# A nanobody against the KIF16B PX domain

The starting design was a nanobody with its CDR3 lying across helices and a strand of the PX domain of mouse kinesin-like protein KIF16B. Every structure and binding effect described here was predicted by computation, not measured.

Target sequence: DPIKISIPRYVLCGQGKDEHFEFEVKISVLDETWTVFRRYSRFREMHKTLKLKYAELAALEFPPKKLFGNKDERVVAERRTHLEKYLREFFSVMLQSETSPLHINKVGLTLSKHT

Starting nanobody: EVQLVESGGGLVQAGGSLRLFCAASGFTVSNYVMAWLRQAPGKRREWVADISIEGRTDYADSVKDRFTISRDNAKNTVSLQMNSLKPEDTAIYFCARADEPFRILFFPGQPGFAYWGQGTQVTVSS

Structure prediction before any mutation:
């Protein structure tokens, strides 16, 4: 699998009314590894946008928006697990899709440092 | 026939400003996520800023509040206004068309599967 992804933890960010959790996303391609920090809403926006373009993504279970418990660590921990599973399935679908720039036959060129 | 041509680079003193331009042909810039990336000698190409189809902008922490990405749909161009330049901003700057939002979300430093120009050199002297 040319792309490995995990969400090993989450971090509380911001202060007061801007307080929110971000998920630490660890990405590995071959021997290169890096990390991004993203809040739940960025993943939800991506899923909503891409499922209209890639029908295969519409079948994936995306963790639902919650109206409460944003700061409840049990809720956030559950969301971390669900997002991690979602992202692994997301990349699996994108590696298999013939029209995806991440298709297994294209992914090496797509992610090449010197193209 | 997709082409991107960057211009506006040059030598500037620290604290100065430059405006980069990206002229696109073969496609309409407002139909894609457009981005600026940069590469310093011996370093990986890094994401600097992007503008979504809807016009929302996002910036790398190192340039936030100093750089502004914009587009002119009538001229089919993308610009990068760079203020308060520092020596560490010295790099070749590339304009890129990013076809998918996941590219920015998960691969901000990875230049694959986008179209690019040849780049324009920005050198910031102290």
């Amino acid at each position: 699998d040319p792309i490995k992804i995990s969400i090993p933890r989450y971090v509380l960010c911001g202060q007061g009314k801007d307080e929110h959790f971000e998920f630490e996303v660890k990405i590995s391609v071959l021997d290169e590894t890096w990390t991004v920090f993203r809040r739940y809403s960025r993943f939800r926006e991506m899923h909503k946008t891409l499922k209209l373009k890639y029908a295969e993504l519409a079948a994936l279970e995306f963790p639902p928006k919650k109206l409460f418990g944003n700061k409840d660590e049990r809720v956030v921990a559950e969301r971390r697990t669900h997002l991690e599973k979602y992202l692994r399935e997301f990349f699996s679908v994108m590696l298999q899709s013939e029209t995806s720039p991440l298709h297994i036959n294209k992914v090496g060129l797509t992610l090449s440092k010197h193209t | 026939e997709v082409q991107l041509v960057e211009s506006g680079g040059g030598l500037v003193q620290a604290g100065g400003s430059l405006r980069l331009f990206c002229a696109a042909s073969g496609f309409t810039v407002s139909n894609y996520v457009m981005a600026w990336l940069r590469q310093a000698p011996g370093k990986r190409r890094e994401w600097v800023a992007d503008i979504s189809i809807e016009g929302r902008t996002d910036y790398a922490d190192s340039v936030k509040d100093r750089f502004t990405i914009s587009r002119d749909n009538a001229k089919n161009t993308v610009s990068l206004q760079m203020n308060s330049l520092k020596p560490e901003d010295t790099a070749i700057y590339f304009c890129a068309r990013a076809d998918e939002p996941f590219r920015i979300l998960f691969f901000p430093g990875q230049p694959g599967f986008a179209y690019w120009g040849q780049g324009t050199q920005v050198t910031v002297s102290s």

Numbering is sequential along each chain, not an antibody scheme. In CDR3, F102, F106 and F107 covered a hydrophobic target surface that included M46, L50, F90 and F91, while the loop's backbone hydrogen-bonded to target W34 and R38. Around them, binder R44, R56, D58 and E100 formed salt bridges with target E32, E45, R42 and K53, respectively.

## Round 1: F102I and Q110K

With the CDR3 substitutions F102I and Q110K, predicted affinity probably decreased. Binder F102 had rested against target L50, F90, M94, P101 and L102, and binder Q110 against target W34. The smaller isoleucine may have fitted that patch less well, but the variant could not be placed reliably and neither substitution was isolated. The starting design remained the running best.

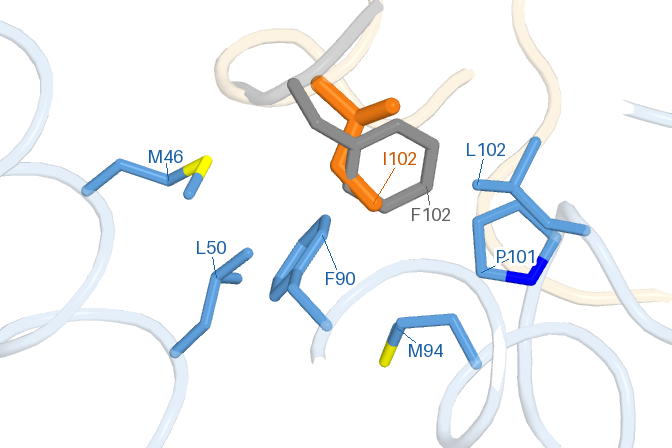
F102I, with the old side chain in gray, the new one in orange, and target residues including L50, F90 and M94 in blue. Here and below, any dashes link polar atoms that lie close in one sampled model; the discussion ignores those that don't recur across predictions.

## Round 2: E100D, F102I and Q110K

Computed binding after E100D, F102I and Q110K was probably worse than that of the running best. Besides pairing with target K53, binder E100 had hydrogen-bonded to target Y54 and touched target P101. Aspartate kept the charge on a shorter side chain, but did not appear to rescue the other two substitutions. The new contacts were uncertain.

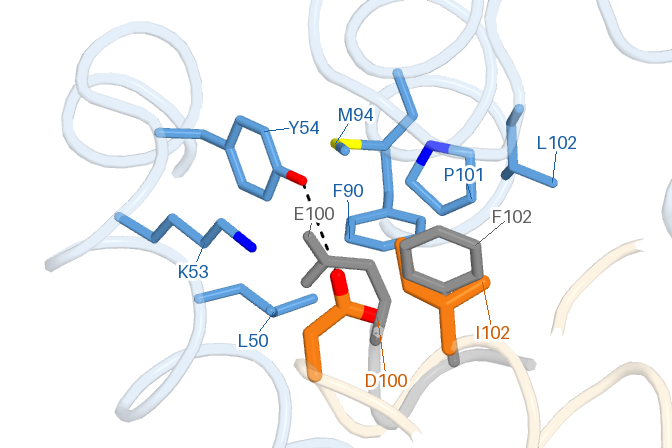
F102I and E100D, with target L50, K53, Y54 and F90.

## Round 3: P111D

The binder carrying P111D in CDR3 roughly matched the running best in predicted binding and was not kept. The proline had leaned on target K113. An aspartate could in principle pair with that lysine, but no dependable pose supported this.

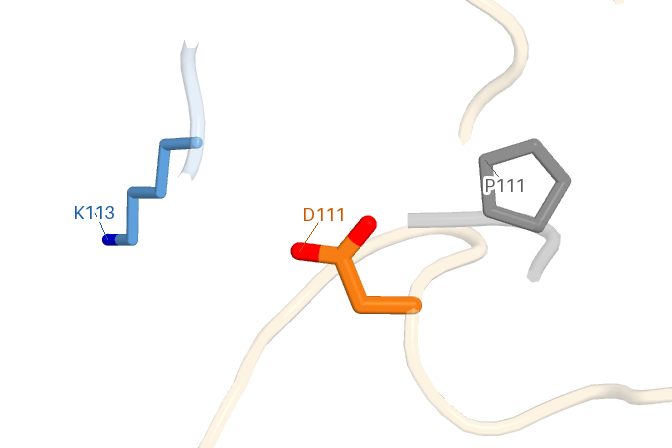
P111D beside target K113, with the old binder laid onto the new pose.

## Round 4: D99W, E100I and Q110R

Of the running best and the D99W, E100I, Q110R variant, the better predicted binder was the running best. Binder D99 had only grazed target K53, the partner of binder E100. Making both CDR3 acids hydrophobic may have left that lysine uncompensated, though the arginine also replaced a residue touching target W34. Without a reliable pose, the cause stayed open.

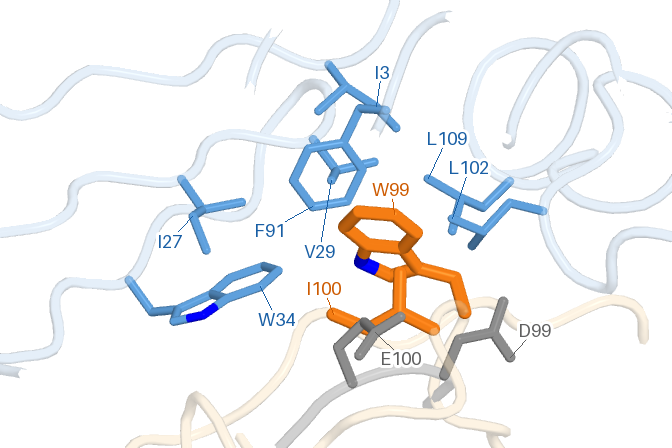
D99W and E100I, with target I27, W34 and F91 and the old binder laid onto the new pose.

## Round 5: F102W

With F102W in place, modelled binding stayed about level. The tryptophan kept contact with target F90, M94, P101 and L102 but lost L50. Elsewhere, binder R44 gained a hydrogen bond to the backbone of target T33, and binder F107 reached target I3. The patch seemed to tolerate a larger ring without rewarding it, and phenylalanine stayed.

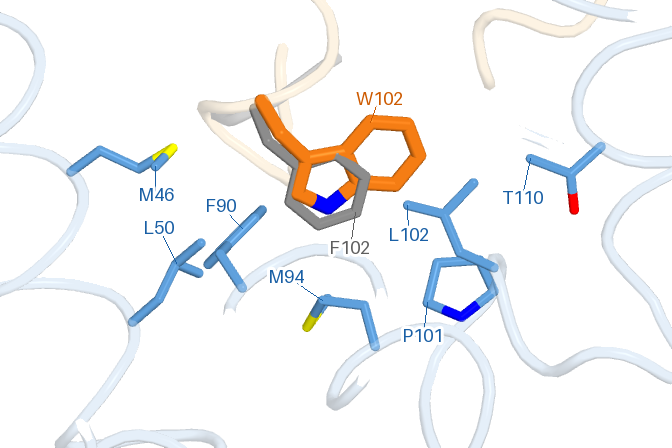
F102W among target L50, F90, M94, P101 and L102.

## Round 6: L105I and G112S

Under the CDR3 substitutions L105I and G112S, predicted affinity decreased. Binder L105 had lain against target R42 and M46, its backbone bonded to target R38, while binder G112 had just brushed target T110 and L111. Adding a β-branched residue and removing a glycine could have constrained the loop, but the uncertain pose did not show which mattered.

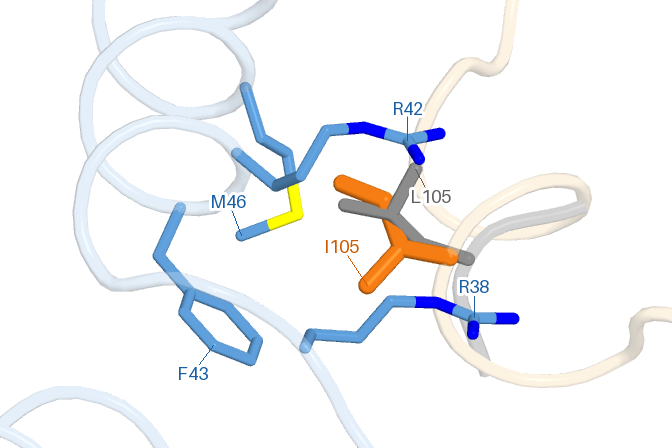
L105I near target R38, R42, F43 and M46.

## Round 7: E100K and Q110M

Predicted binding after E100K and Q110M was worse than that of the running best. Lysine put a positive charge where an acid had paired with target K53, making repulsion plausible. The methionine's share, at a position that had touched target W34, could not be separated, and neither new side chain was reliably placed.

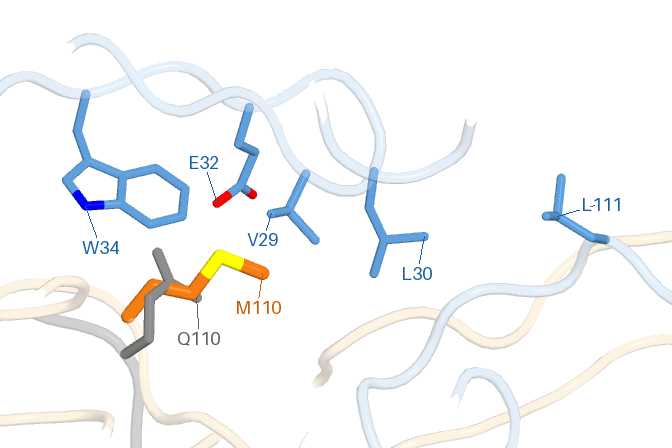
Q110M with target V29, L30, E32, W34 and L111.

## Round 8: E100M

The binder carrying E100M alone underperformed the running best in computed binding. Its pose was uncertain, but methionine could not reproduce glutamate's polar bonds to target K53 and Y54. This suggested that the acid mattered in the starting design, which was still the running best.

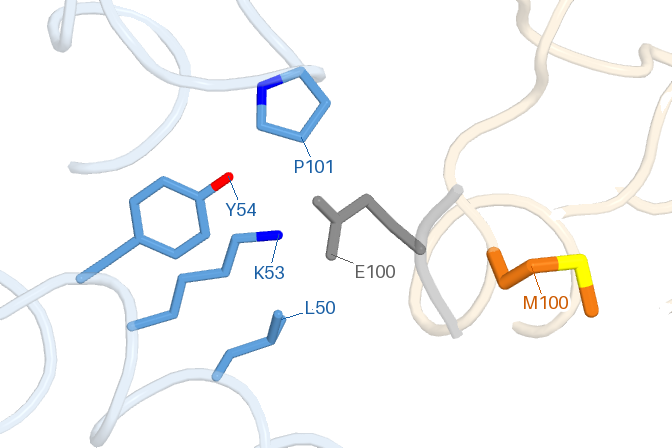
E100M with target L50, K53, Y54 and P101.

## Round 9: R56I and E100D

Between the running best and the R56I, E100D variant, the better predicted binder was the variant. In CDR2, position 56 traded its salt bridge with target E45 for packing against target S41 and R42. Binder S52 and the backbone of I53 now hydrogen-bonded to target E45, so removing the long arginine may have let CDR2 settle closer. Binder D100 kept the bonds to target K53 and Y54. Neither substitution was isolated, and both entered the new running best.

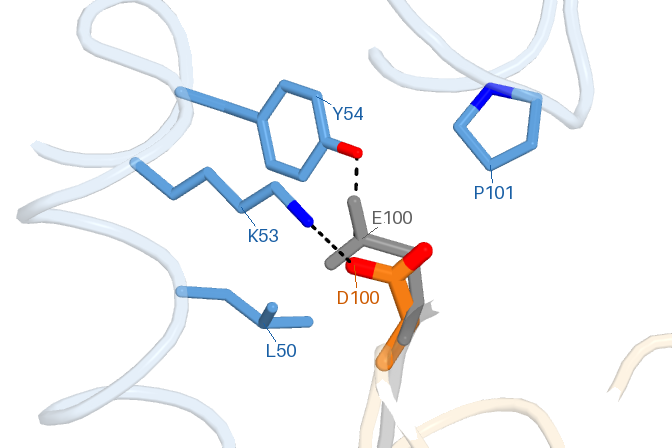
E100D with target L50, K53, Y54 and P101.

## Round 10: D100M

With D100M in place, predicted binding held roughly steady, and aspartate was retained. Position 100 exchanged its bonds to target K53 and Y54 for contact with target V107. The pose shifted, and binder E54 moved away from the like-charged target E45 and paired with target R44. That compensation may explain why methionine was tolerated here but not in round 8.

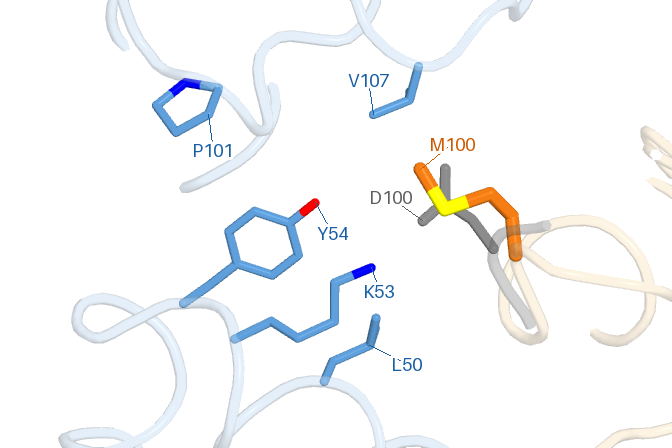
D100M with target K53, Y54, P101 and V107.

## Round 11: F102E

After F102E, predicted affinity increased slightly, making this the running best. The glutamate lay against target M46, L50, P101 and L102, giving up F90 and M94. Binder I56 gained contact with target R39 and binder F107 with target L102, while binder D100 lost its salt bridge. These contacts did not clearly explain why a charge suited so hydrophobic a patch.

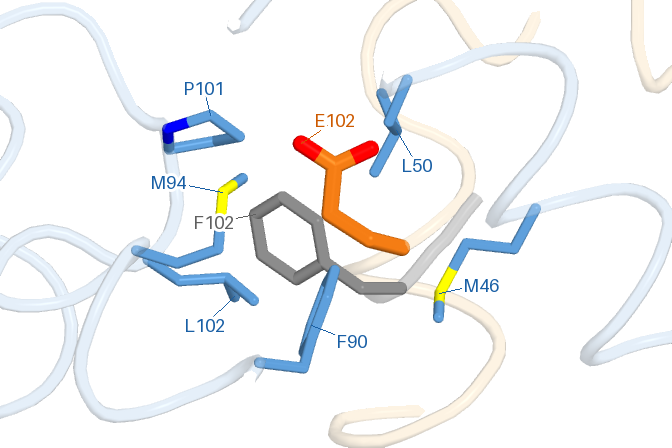
F102E among target M46, L50, F90, P101 and L102.

## Round 12: R103L, L105I and P111N

Modelled binding after R103L, L105I and P111N in CDR3 was on par with that of the running best. Position 103 gave up a hydrogen bond to the backbone of target P101 for broader packing, reaching target L102 and T110. Binder I105 added contact with target F43, and binder N111 bonded to the backbone of target T110. Lost CDR2 packing against target R39 and R42 may have offset these gains. None of the substitutions was kept.

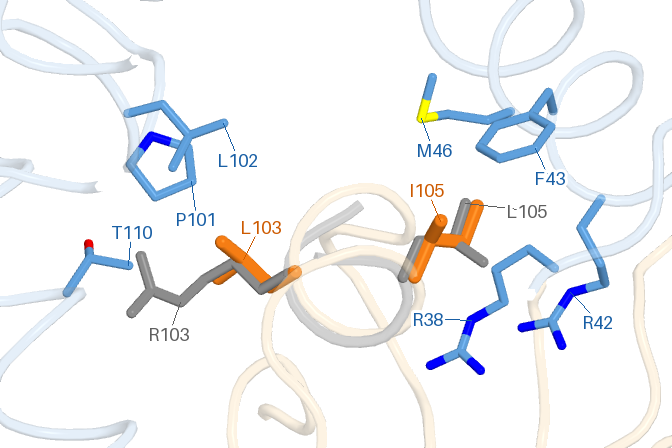
L105I and R103L, with target R38, F43, M46, P101 and T110.

## Round 13: L105I, G109N and Q110K

The binder carrying L105I, G109N and Q110K far outperformed the running best in predicted binding and replaced it. Binder Q110 had by now only skimmed target L109 and T110, whereas K110 formed a salt bridge with target E32 and lay along target T110 and L111. Binder R103 gained a hydrogen bond to target T110. The isoleucine kept leucine's contacts, and position 109 still made no lasting contact.

The lysine offered the likeliest explanation, but it was never tested alone and had appeared in the probably weaker variants of rounds 1 and 2. Any benefit may have depended on the surrounding residues.

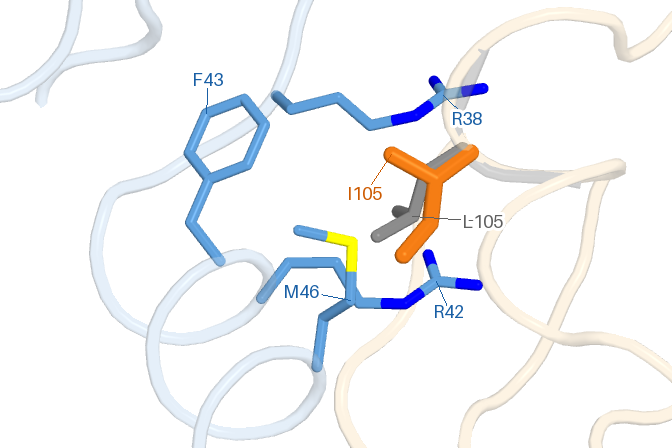
L105I with target R38, R42, F43 and M46.

## Round 14: E102F and I105W

Of the running best and the E102F, I105W variant, the better predicted binder was the running best, by far. The restored phenylalanine regained target F90, and the tryptophan extended to target E45, which lost its hydrogen bonds to the backbone of binder I53 and E54. Since F102E had made only a slight difference earlier, the bulky tryptophan disturbing CDR2 seemed the likelier cause.

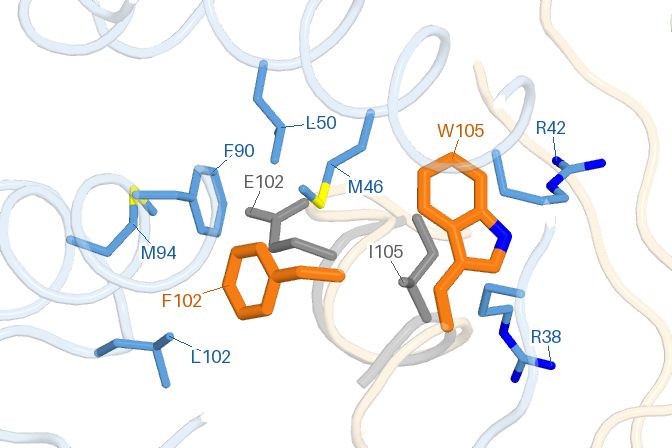
E102F and I105W, with target R38, R42, M46, L50 and F90.

## The overall best design

The round 13 design was the overall best, predicted to bind far better than the start. It carried R56I, E100D, F102E, L105I, G109N and Q110K.

Final nanobody: EVQLVESGGGLVQAGGSLRLFCAASGFTVSNYVMAWLRQAPGKRREWVADISIEGITDYADSVKDRFTISRDNAKNTVSLQMNSLKPEDTAIYFCARADDPERIIFFPNKPGFAYWGQGTQVTVSS

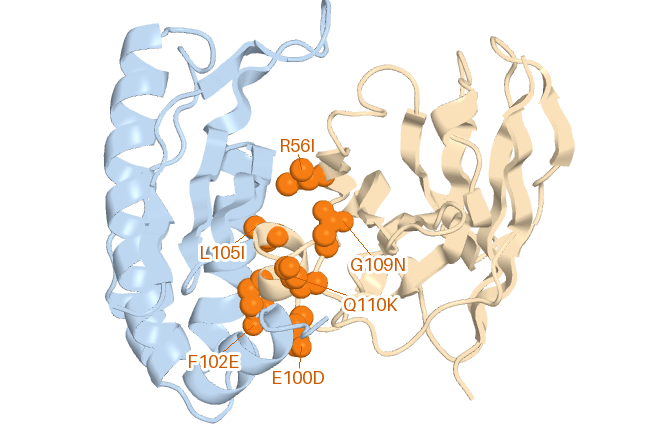
The whole final complex, with the target pale blue, the binder pale orange and side chains that differ from the start as orange spheres.

## What this target wants

The predictions favored a hydrophobic CDR3 core, with binder F106 and F107 against target W34, F43, M46 and F91, and backbone hydrogen bonds from positions 104–106 to the target strand. Neither phenylalanine was varied, so their importance was inferred from contacts alone.

Around that core, the favored combination had isoleucine at binder 105, lysine at 110 facing target E32, and isoleucine at 56. CDR2 hydrogen-bonded to target E45, and binder D50 and D58 paired with target R42. Binder position 102 did not need a ring, and position 100 suited an acid, although methionine was tolerated once CDR2 had changed.

The predictions argued against removing that acid while keeping the starting CDR2. More tentatively, because each came with another substitution, they also argued against lysine at binder 100, isoleucine at 102, serine at 112 and especially tryptophan at 105.